Mutating a minibinder against a bacterial DUF3795 protein

The target is a bacterial protein containing a DUF3795 domain. Its binding site is mostly helical, with aromatic and aliphatic side chains lying among charged ones.

Target sequence: MTGGIINPTTQNSPKIAYCGLDCHQCGAFIANRDNDDRVRAETAADWSKLFKVTIDPKDVNCTGCKSTDILFNHCRVCEIRKCGMAKGIENCAFCDEFPCATVEGVLKAAPEARENLENCRV

The binder has 83 residues, forming an N-terminal loop and three helices.

Starting sequence: QSFFSLDADLAGLSPDELERRYRRYRHQMAMMIAFVGSRLRKQGNAAKAEELADRIYAKYQEYLASGRYSYSAAREIVEEVLN

Predicted complex (target, then binder):
């Protein structure tokens, strides 16, 4: 959590994963937040192809990887999430080894994730 | 609106609308790197996890040059690295 003059209780605050990704861009988060079966079905179809598994649309739900509530299954095995939880840090920006090799792959693919984490470090 | 296809119904989209779609695709690809990379690292294949990340990054560089980013191309990269 940044220490600036911001309203941390607003619902418009970014929802940043341990790795810096914005959950507002994730199909599972959006489908659950909005109870949107079209997004749920599209997400399930694409992830089924990409992961070579059958994903049931009814299982496409998430409240964010920092949550202990509803998580999409892959979040439970994500090494970045598990590492952040084990260290008890808010996200990877607060790790002394940032940016480590494991998170660097994510940050390369999504420059906005790097920006989100760097904004936490100032 | 489709989360995952840049090819569908892009005619007439404003630059801001295009960037929102591209941001979703980048998010999707980064998430794939995190999830597939975690599986590869647990299997002792850290080198393949880094190869996946590097190849997805090269596609992002093509996006910067051309203004296009393709889910199909990223999916092909994941399949090649896993096979």
């Amino acid at each position: 959590m940044t220490g600036g003059i911001i309203n941390p209780t607003t619902q418009n605050s970014p929802k940043i994963a341990y790795c810096g990704l914005d959950c507002h861009q994730c199909g599972a988060f959006i489908a659950n937040r909005d109870n949107d079966d079209r997004v749920r079905a599209e997400t399930a179809a694409d992830w089924s192809k990409l992961f070579k598994v059958t994903i049931d649309p009814k299982d496409v739900n998430c409240t964010g990887c920092k949550s202990t509530d509803i998580l999409f299954n892959h979040c439970r095995v994500c090494e970045i999430r598990k590492c952040g939880m084990a260290k008890g840090i808010e996200n990877c920006a607060f790790c002394d080894e940032f940016p480590c090799a494991t998170v660097e792959g994510v940050l390369k693919a999504a420059p906005e994730a790097r920006e989100n984490l760097e904004n936490c470090r100032v | 609106q489709s989360f995952f296809s840049l090819d569908a119904d892009l005619a007439g989209l404003s630059p801001d609308e295009l960037e929102r779609r591209y941001r979703r695709y980048r998010h999707q690809m980064a998430m794939m790197i995190a999830f597939v990379g975690s599986r590869l690292r647990k299997q002792g294949n850290a080198a393949k996890a880094e190869e996946l990340a590097d190849r997805i990054y090269a596609k992002y560089q093509e996006y910067l040059a051309s203004g296009r980013y393709s889910y199909s191309a990223a999916r092909e990269i994941v399949e090649e690295v896993l096979n």

All structures and outcomes here are computed predictions that no measurement has verified. Each design is made from, and compared with, the best so far, called the reference. Residues are the binder's unless identified as the target's.

Introducing D54Q into helix 2 leaves predicted affinity about the same, so the reference stays. D54 forms a salt bridge with target K108, whereas neutral glutamine only grazes it. This charge pair appears dispensable.

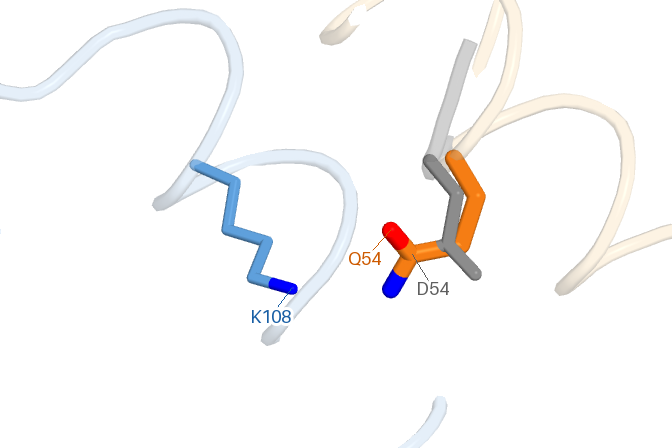
D54Q beside target K108, with the old side chain gray, the new one orange and the target blue. These views use one predicted model apiece and draw its polar contacts as dashes; the description keeps to bonds found in a majority of the models.

Against the reference, R26Y with R75F is predicted to make a far poorer binder. In helix 1, Y26 rests against target A110 and E112 but loses arginine's salt bridge to the latter. In helix 3, F75 trades a like-charge approach to target K49 for contact with target L50. The binder also shifts, and neither mutation can be blamed alone.

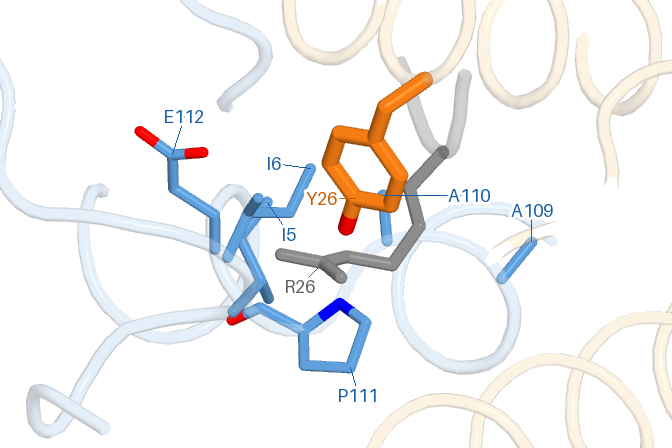
R26Y among target I5, I6 and A109 to E112.

S2P, in the N-terminal loop, is expected to bind far more tightly, and becomes the reference. Serine and proline both merely brush target E42. Elsewhere, Y71 gains a hydrogen bond to target D46 and L82 meets target K52, while the D54 salt bridge disappears. The local contacts do not explain so large a gain, though proline may help by restricting the loop's flexibility.

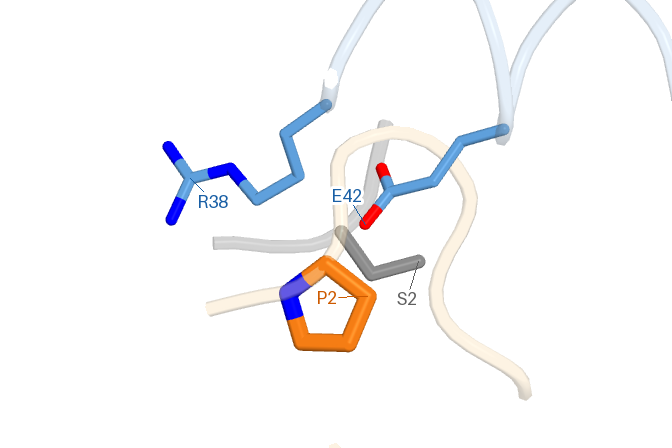
S2P near target R38 and E42.

If the binder acquires Y71L in helix 3, the modelled complex is far less stable. Tyrosine lies against target D46 and hydrogen-bonds to it. Leucine has no polar group to do this and contacts target K49 and L50 instead, while helix 1 loses hydrogen bonds to the target backbone. Nonpolar contact seems a poor substitute here.

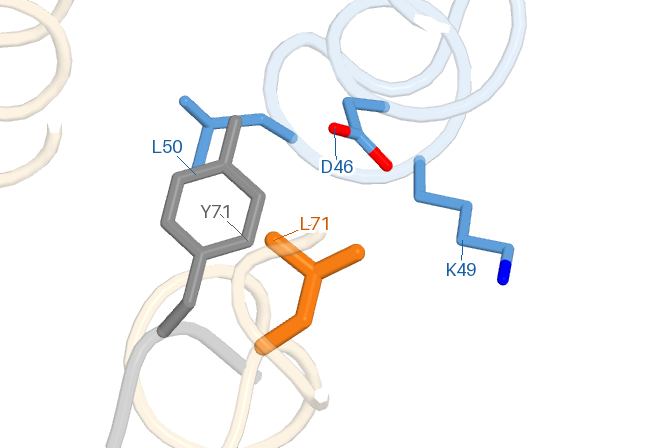
Y71L with target D46, K49 and L50, the old binder overlaid on the new pose.

Versus the reference, I33V with Y57E is predicted to bind about equally well, and the pair is not kept. In helix 1, the smaller valine still touches target G105. In helix 2, glutamate lies against target K108 as tyrosine does. The preserved contacts fit the tie, although opposing effects could also cancel.

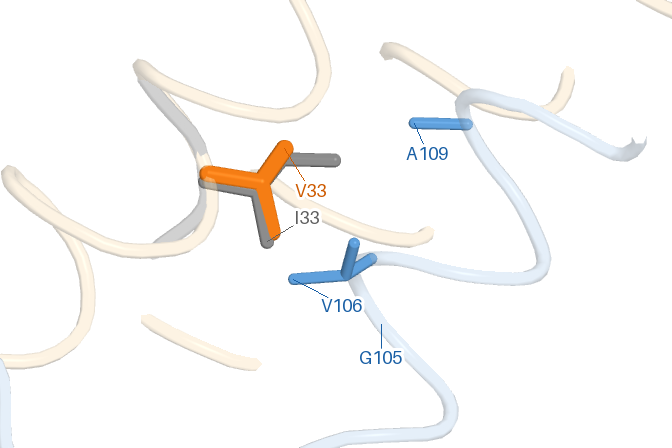
I33V beside target G105, V106 and A109.

Introducing V36W and R75H lowers predicted affinity. The bulky tryptophan in helix 1 finds only valine's existing partner, target F51. Histidine hydrogen-bonds to the backbone of target K49 and touches target K52, but gives up the salt bridge that R75 makes with target D46 in this reference. That loss is a plausible cause, though the pair does not isolate it.

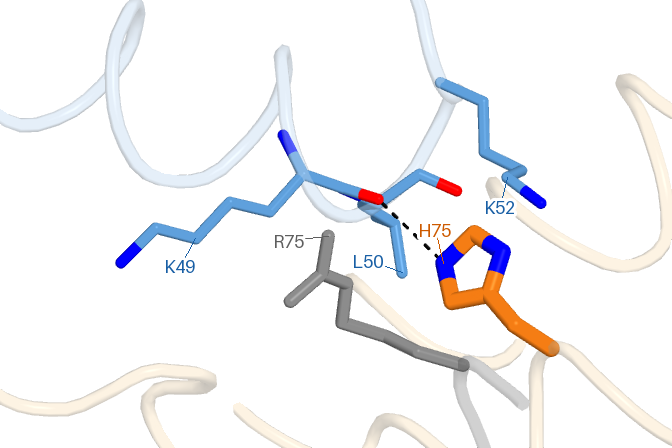
R75H with target K49, L50 and K52, the old binder overlaid on the new pose.

Against the reference, F35I with R75F is predicted to give a poorer binder. F35, in helix 1, nestles among target F51, H74, C75 and C78, and isoleucine reaches neither cysteine. F75 lies against target K49 and L50 but cannot form the salt bridge to target D46. Reduced packing and lost charge pairing may both contribute.

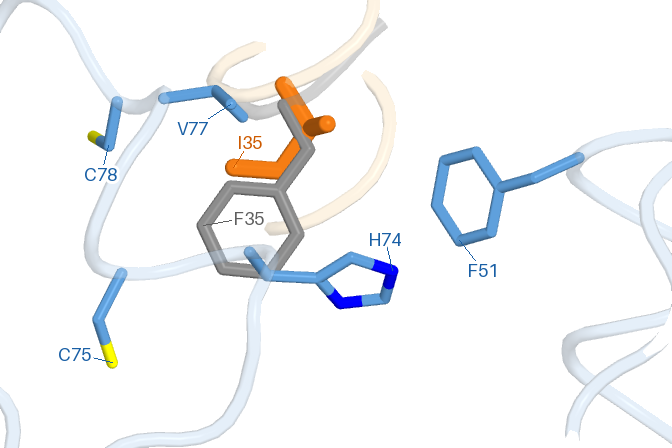
F35I among target F51, H74, C75, V77 and C78.

S5A is probably indistinguishable from the reference in computed affinity, and is left behind. Neither serine nor alanine at this loop position holds a lasting contact with the target, so the hydroxyl seems to matter little.

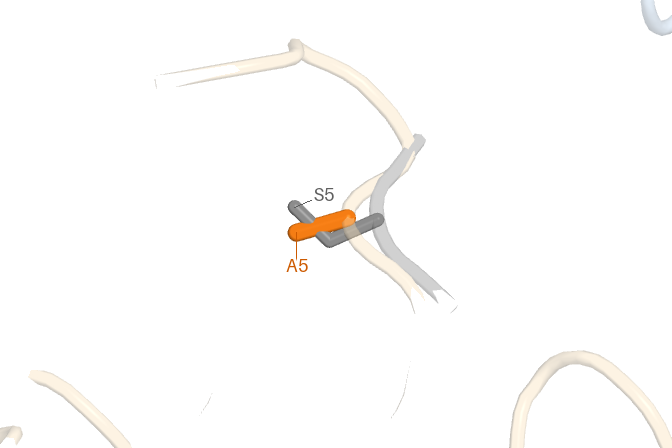
S5A, with no target residue near enough to draw.

With Y57E alone, the complex is expected to be far less stable. Glutamate still touches target K108 but forms no salt bridge despite its opposite charge, and nearby Y60 loses contact with target P111. The aromatic ring may support packing in this region. Yet the same mutation is tolerated alongside I33V, so its cost seems to depend on context in a way the contacts do not explain.

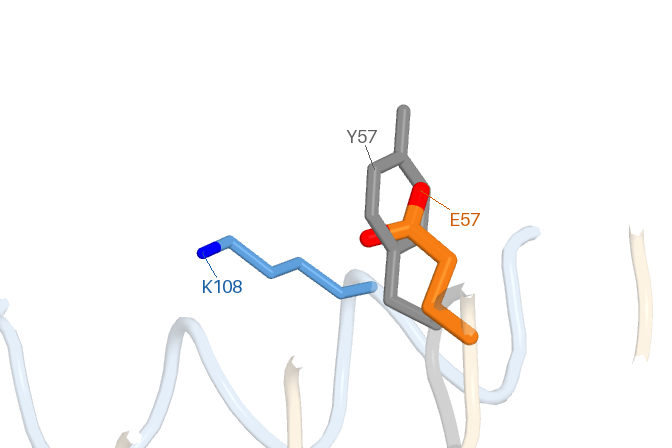
Y57E beside target K108.

Versus the reference, R24K in helix 1 is predicted to bind far worse. Arginine only skims target Q25, and lysine has no persistent partner, which hardly accounts for the drop. Farther away, F3 loses its contacts with target I30, V39 and E42, suggesting an indirect effect on the loop. Conserving charge does not guarantee a harmless mutation.

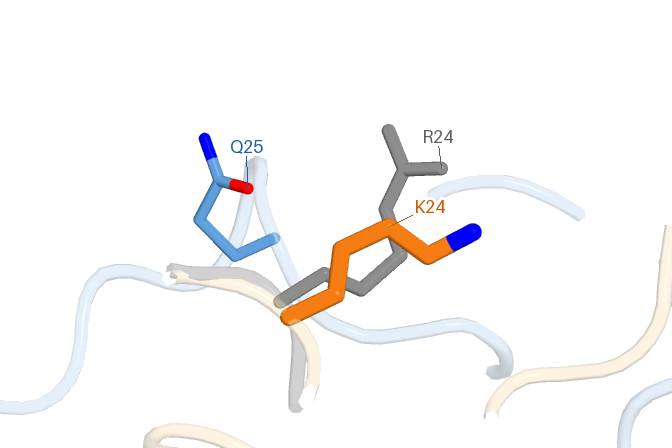
R24K near target Q25.

Introducing R26N sharply reduces predicted affinity. Asparagine touches target A110 and hydrogen-bonds to target E112, replacing arginine's salt bridge. Tyrosine also loses that bridge in the earlier paired design, so this acidic spot appears to prefer a long, positive partner to a neutral one.

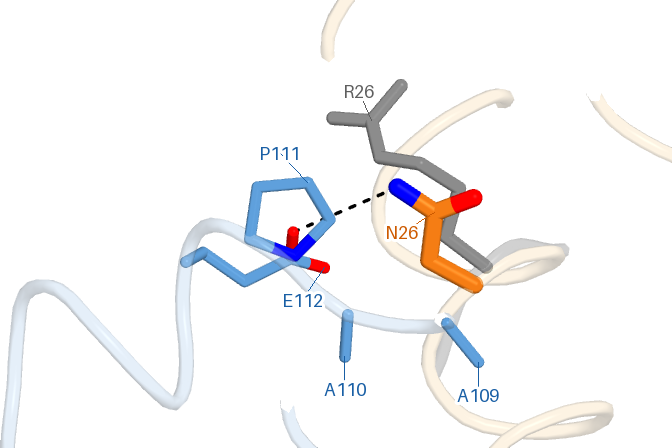
R26N beside target A109, A110, P111 and E112.

Against the reference, R39E with Y60R is predicted to leave a much poorer binder. R39, in helix 1, hydrogen-bonds to the backbone of target F51, while glutamate makes no sustained contact. Y60, in helix 2, rests on target P111, a favorable kind of ring-to-ring contact, while arginine scarcely reaches it. Either loss could matter.

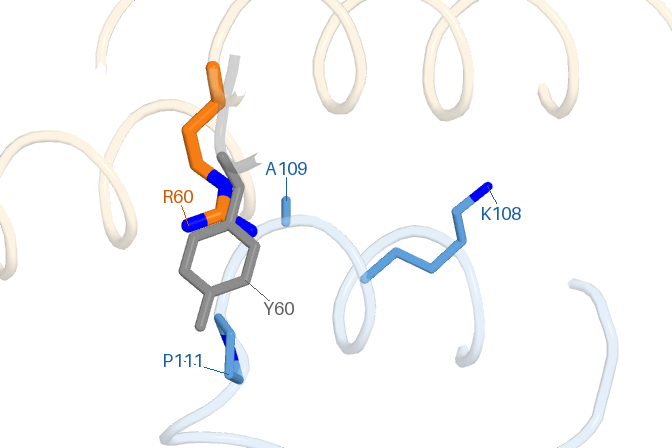
Y60R near target K108, A109 and P111.

R23F with F35H probably binds far more loosely, according to the prediction. F23, in helix 1, keeps arginine's contacts with target Q25 and E112. H35 retains target F51 and hydrogen-bonds to target H74, but loses target C75 and C78. The binder shifts and F3 loses contacts. A smaller, more polar ring may suit this largely nonpolar patch poorly, though R23F could share responsibility.

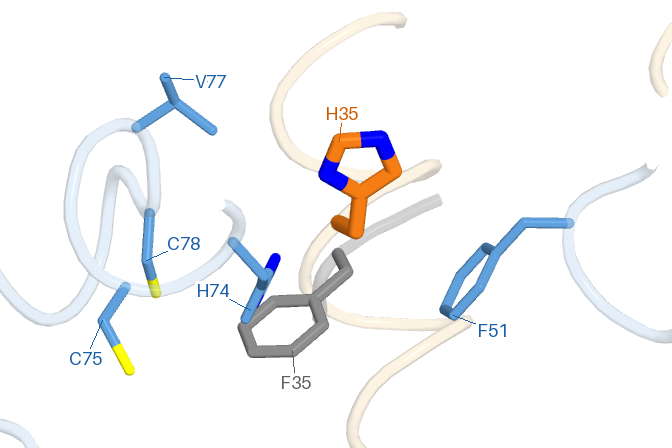
F35H among target F51, H74, C75, V77 and C78.

If the binder acquires F35Y and S38D, the modelled complex is more stable, and both mutations join S2P in the reference. Y35 keeps a large ring against target F51 and H74 and touches target V77 instead of the cysteines, so those cysteine contacts are evidently not essential. One helical turn away, D38 preserves serine's hydrogen bond to the backbone of target E79, and K42 now contacts that glutamate too. The R39 hydrogen bond is lost, suggesting that it is also dispensable. The credit belongs to the pair.

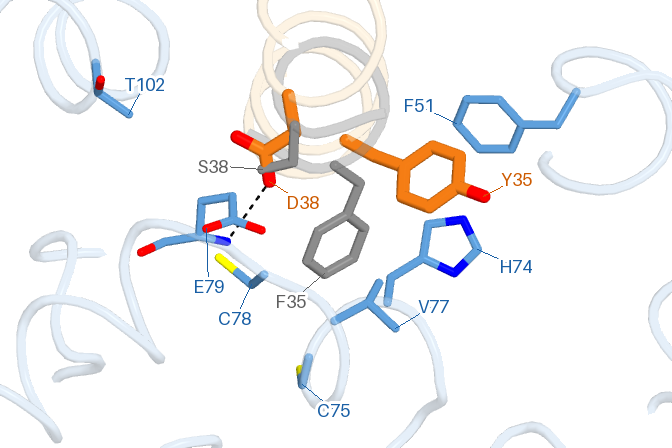
F35Y and S38D with target F51, H74, C75, V77, C78, E79 and T102.

Versus this new reference, Q28S with I33V is predicted to bind worse. In helix 1, serine replaces glutamine's packing against target W47 with a hydrogen bond, while valine keeps target G105 but loses target A109. The R75 salt bridge also disappears. Both side chains shrink, so looser packing is plausible, but their effects cannot be separated.

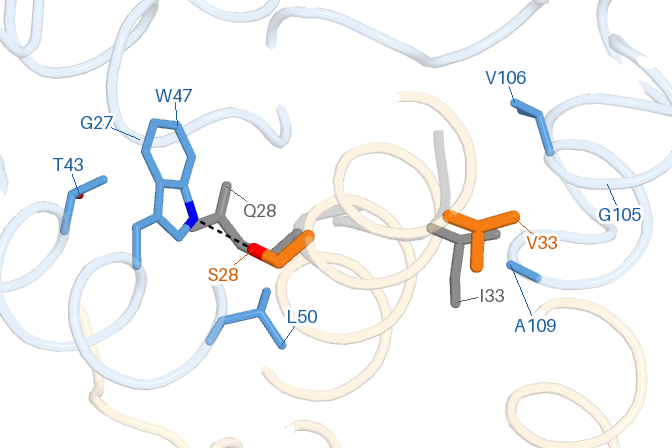
I33V and Q28S with target G27, T43, W47, L50, G105, V106 and A109.

Introducing R75H alone decreases predicted affinity. Histidine lies against target K49 and relieves the closeness of two positive charges, but forfeits the salt bridge to target D46. The attraction seems to outweigh the repulsion, consistent with the decline of the earlier designs that remove this bridge.

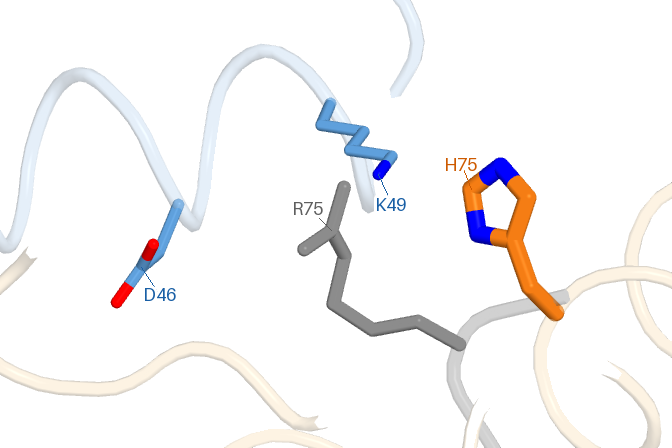
R75H beside target D46 and K49.

The best design overall carries S2P, F35Y and S38D, and is predicted to bind far better than the start, with a confidently modelled interface.

Final sequence: QPFFSLDADLAGLSPDELERRYRRYRHQMAMMIAYVGDRLRKQGNAAKAEELADRIYAKYQEYLASGRYSYSAAREIVEEVLN

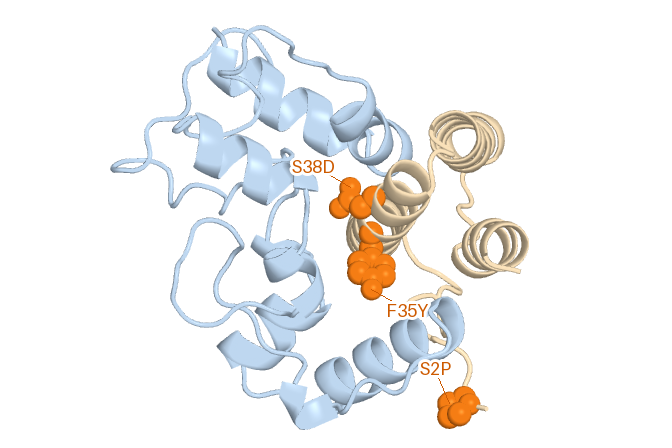
The final complex, with the target pale blue, the binder pale orange and the side chains of S2P, F35Y and S38D as orange spheres.

The predictions favor an interface built around helix 1, with a large aromatic ring at position 35 against target F51 and H74, best as tyrosine accompanied by D38. H27, A30, M31 and M32 cover target L21, W47, L50 and neighboring residues, although no mutation tests them. Around this center, the favored residues are arginines at 26 and 75, facing target E112 and D46 respectively, and a hydrogen-bonding tyrosine at 71. Proline at 2 and arginine at 24 are strongly preferred despite little direct contact, and tyrosines at 57 and 60 are the safer choices against target K108 and P111.

The predictions argue against neutralizing either salt-bridging arginine, replacing the interface's large aromatic rings with smaller or charged side chains, or shortening positions 28 and 33 together. Positions 5 and 54 tolerate the mild mutations tried, without any predicted gain.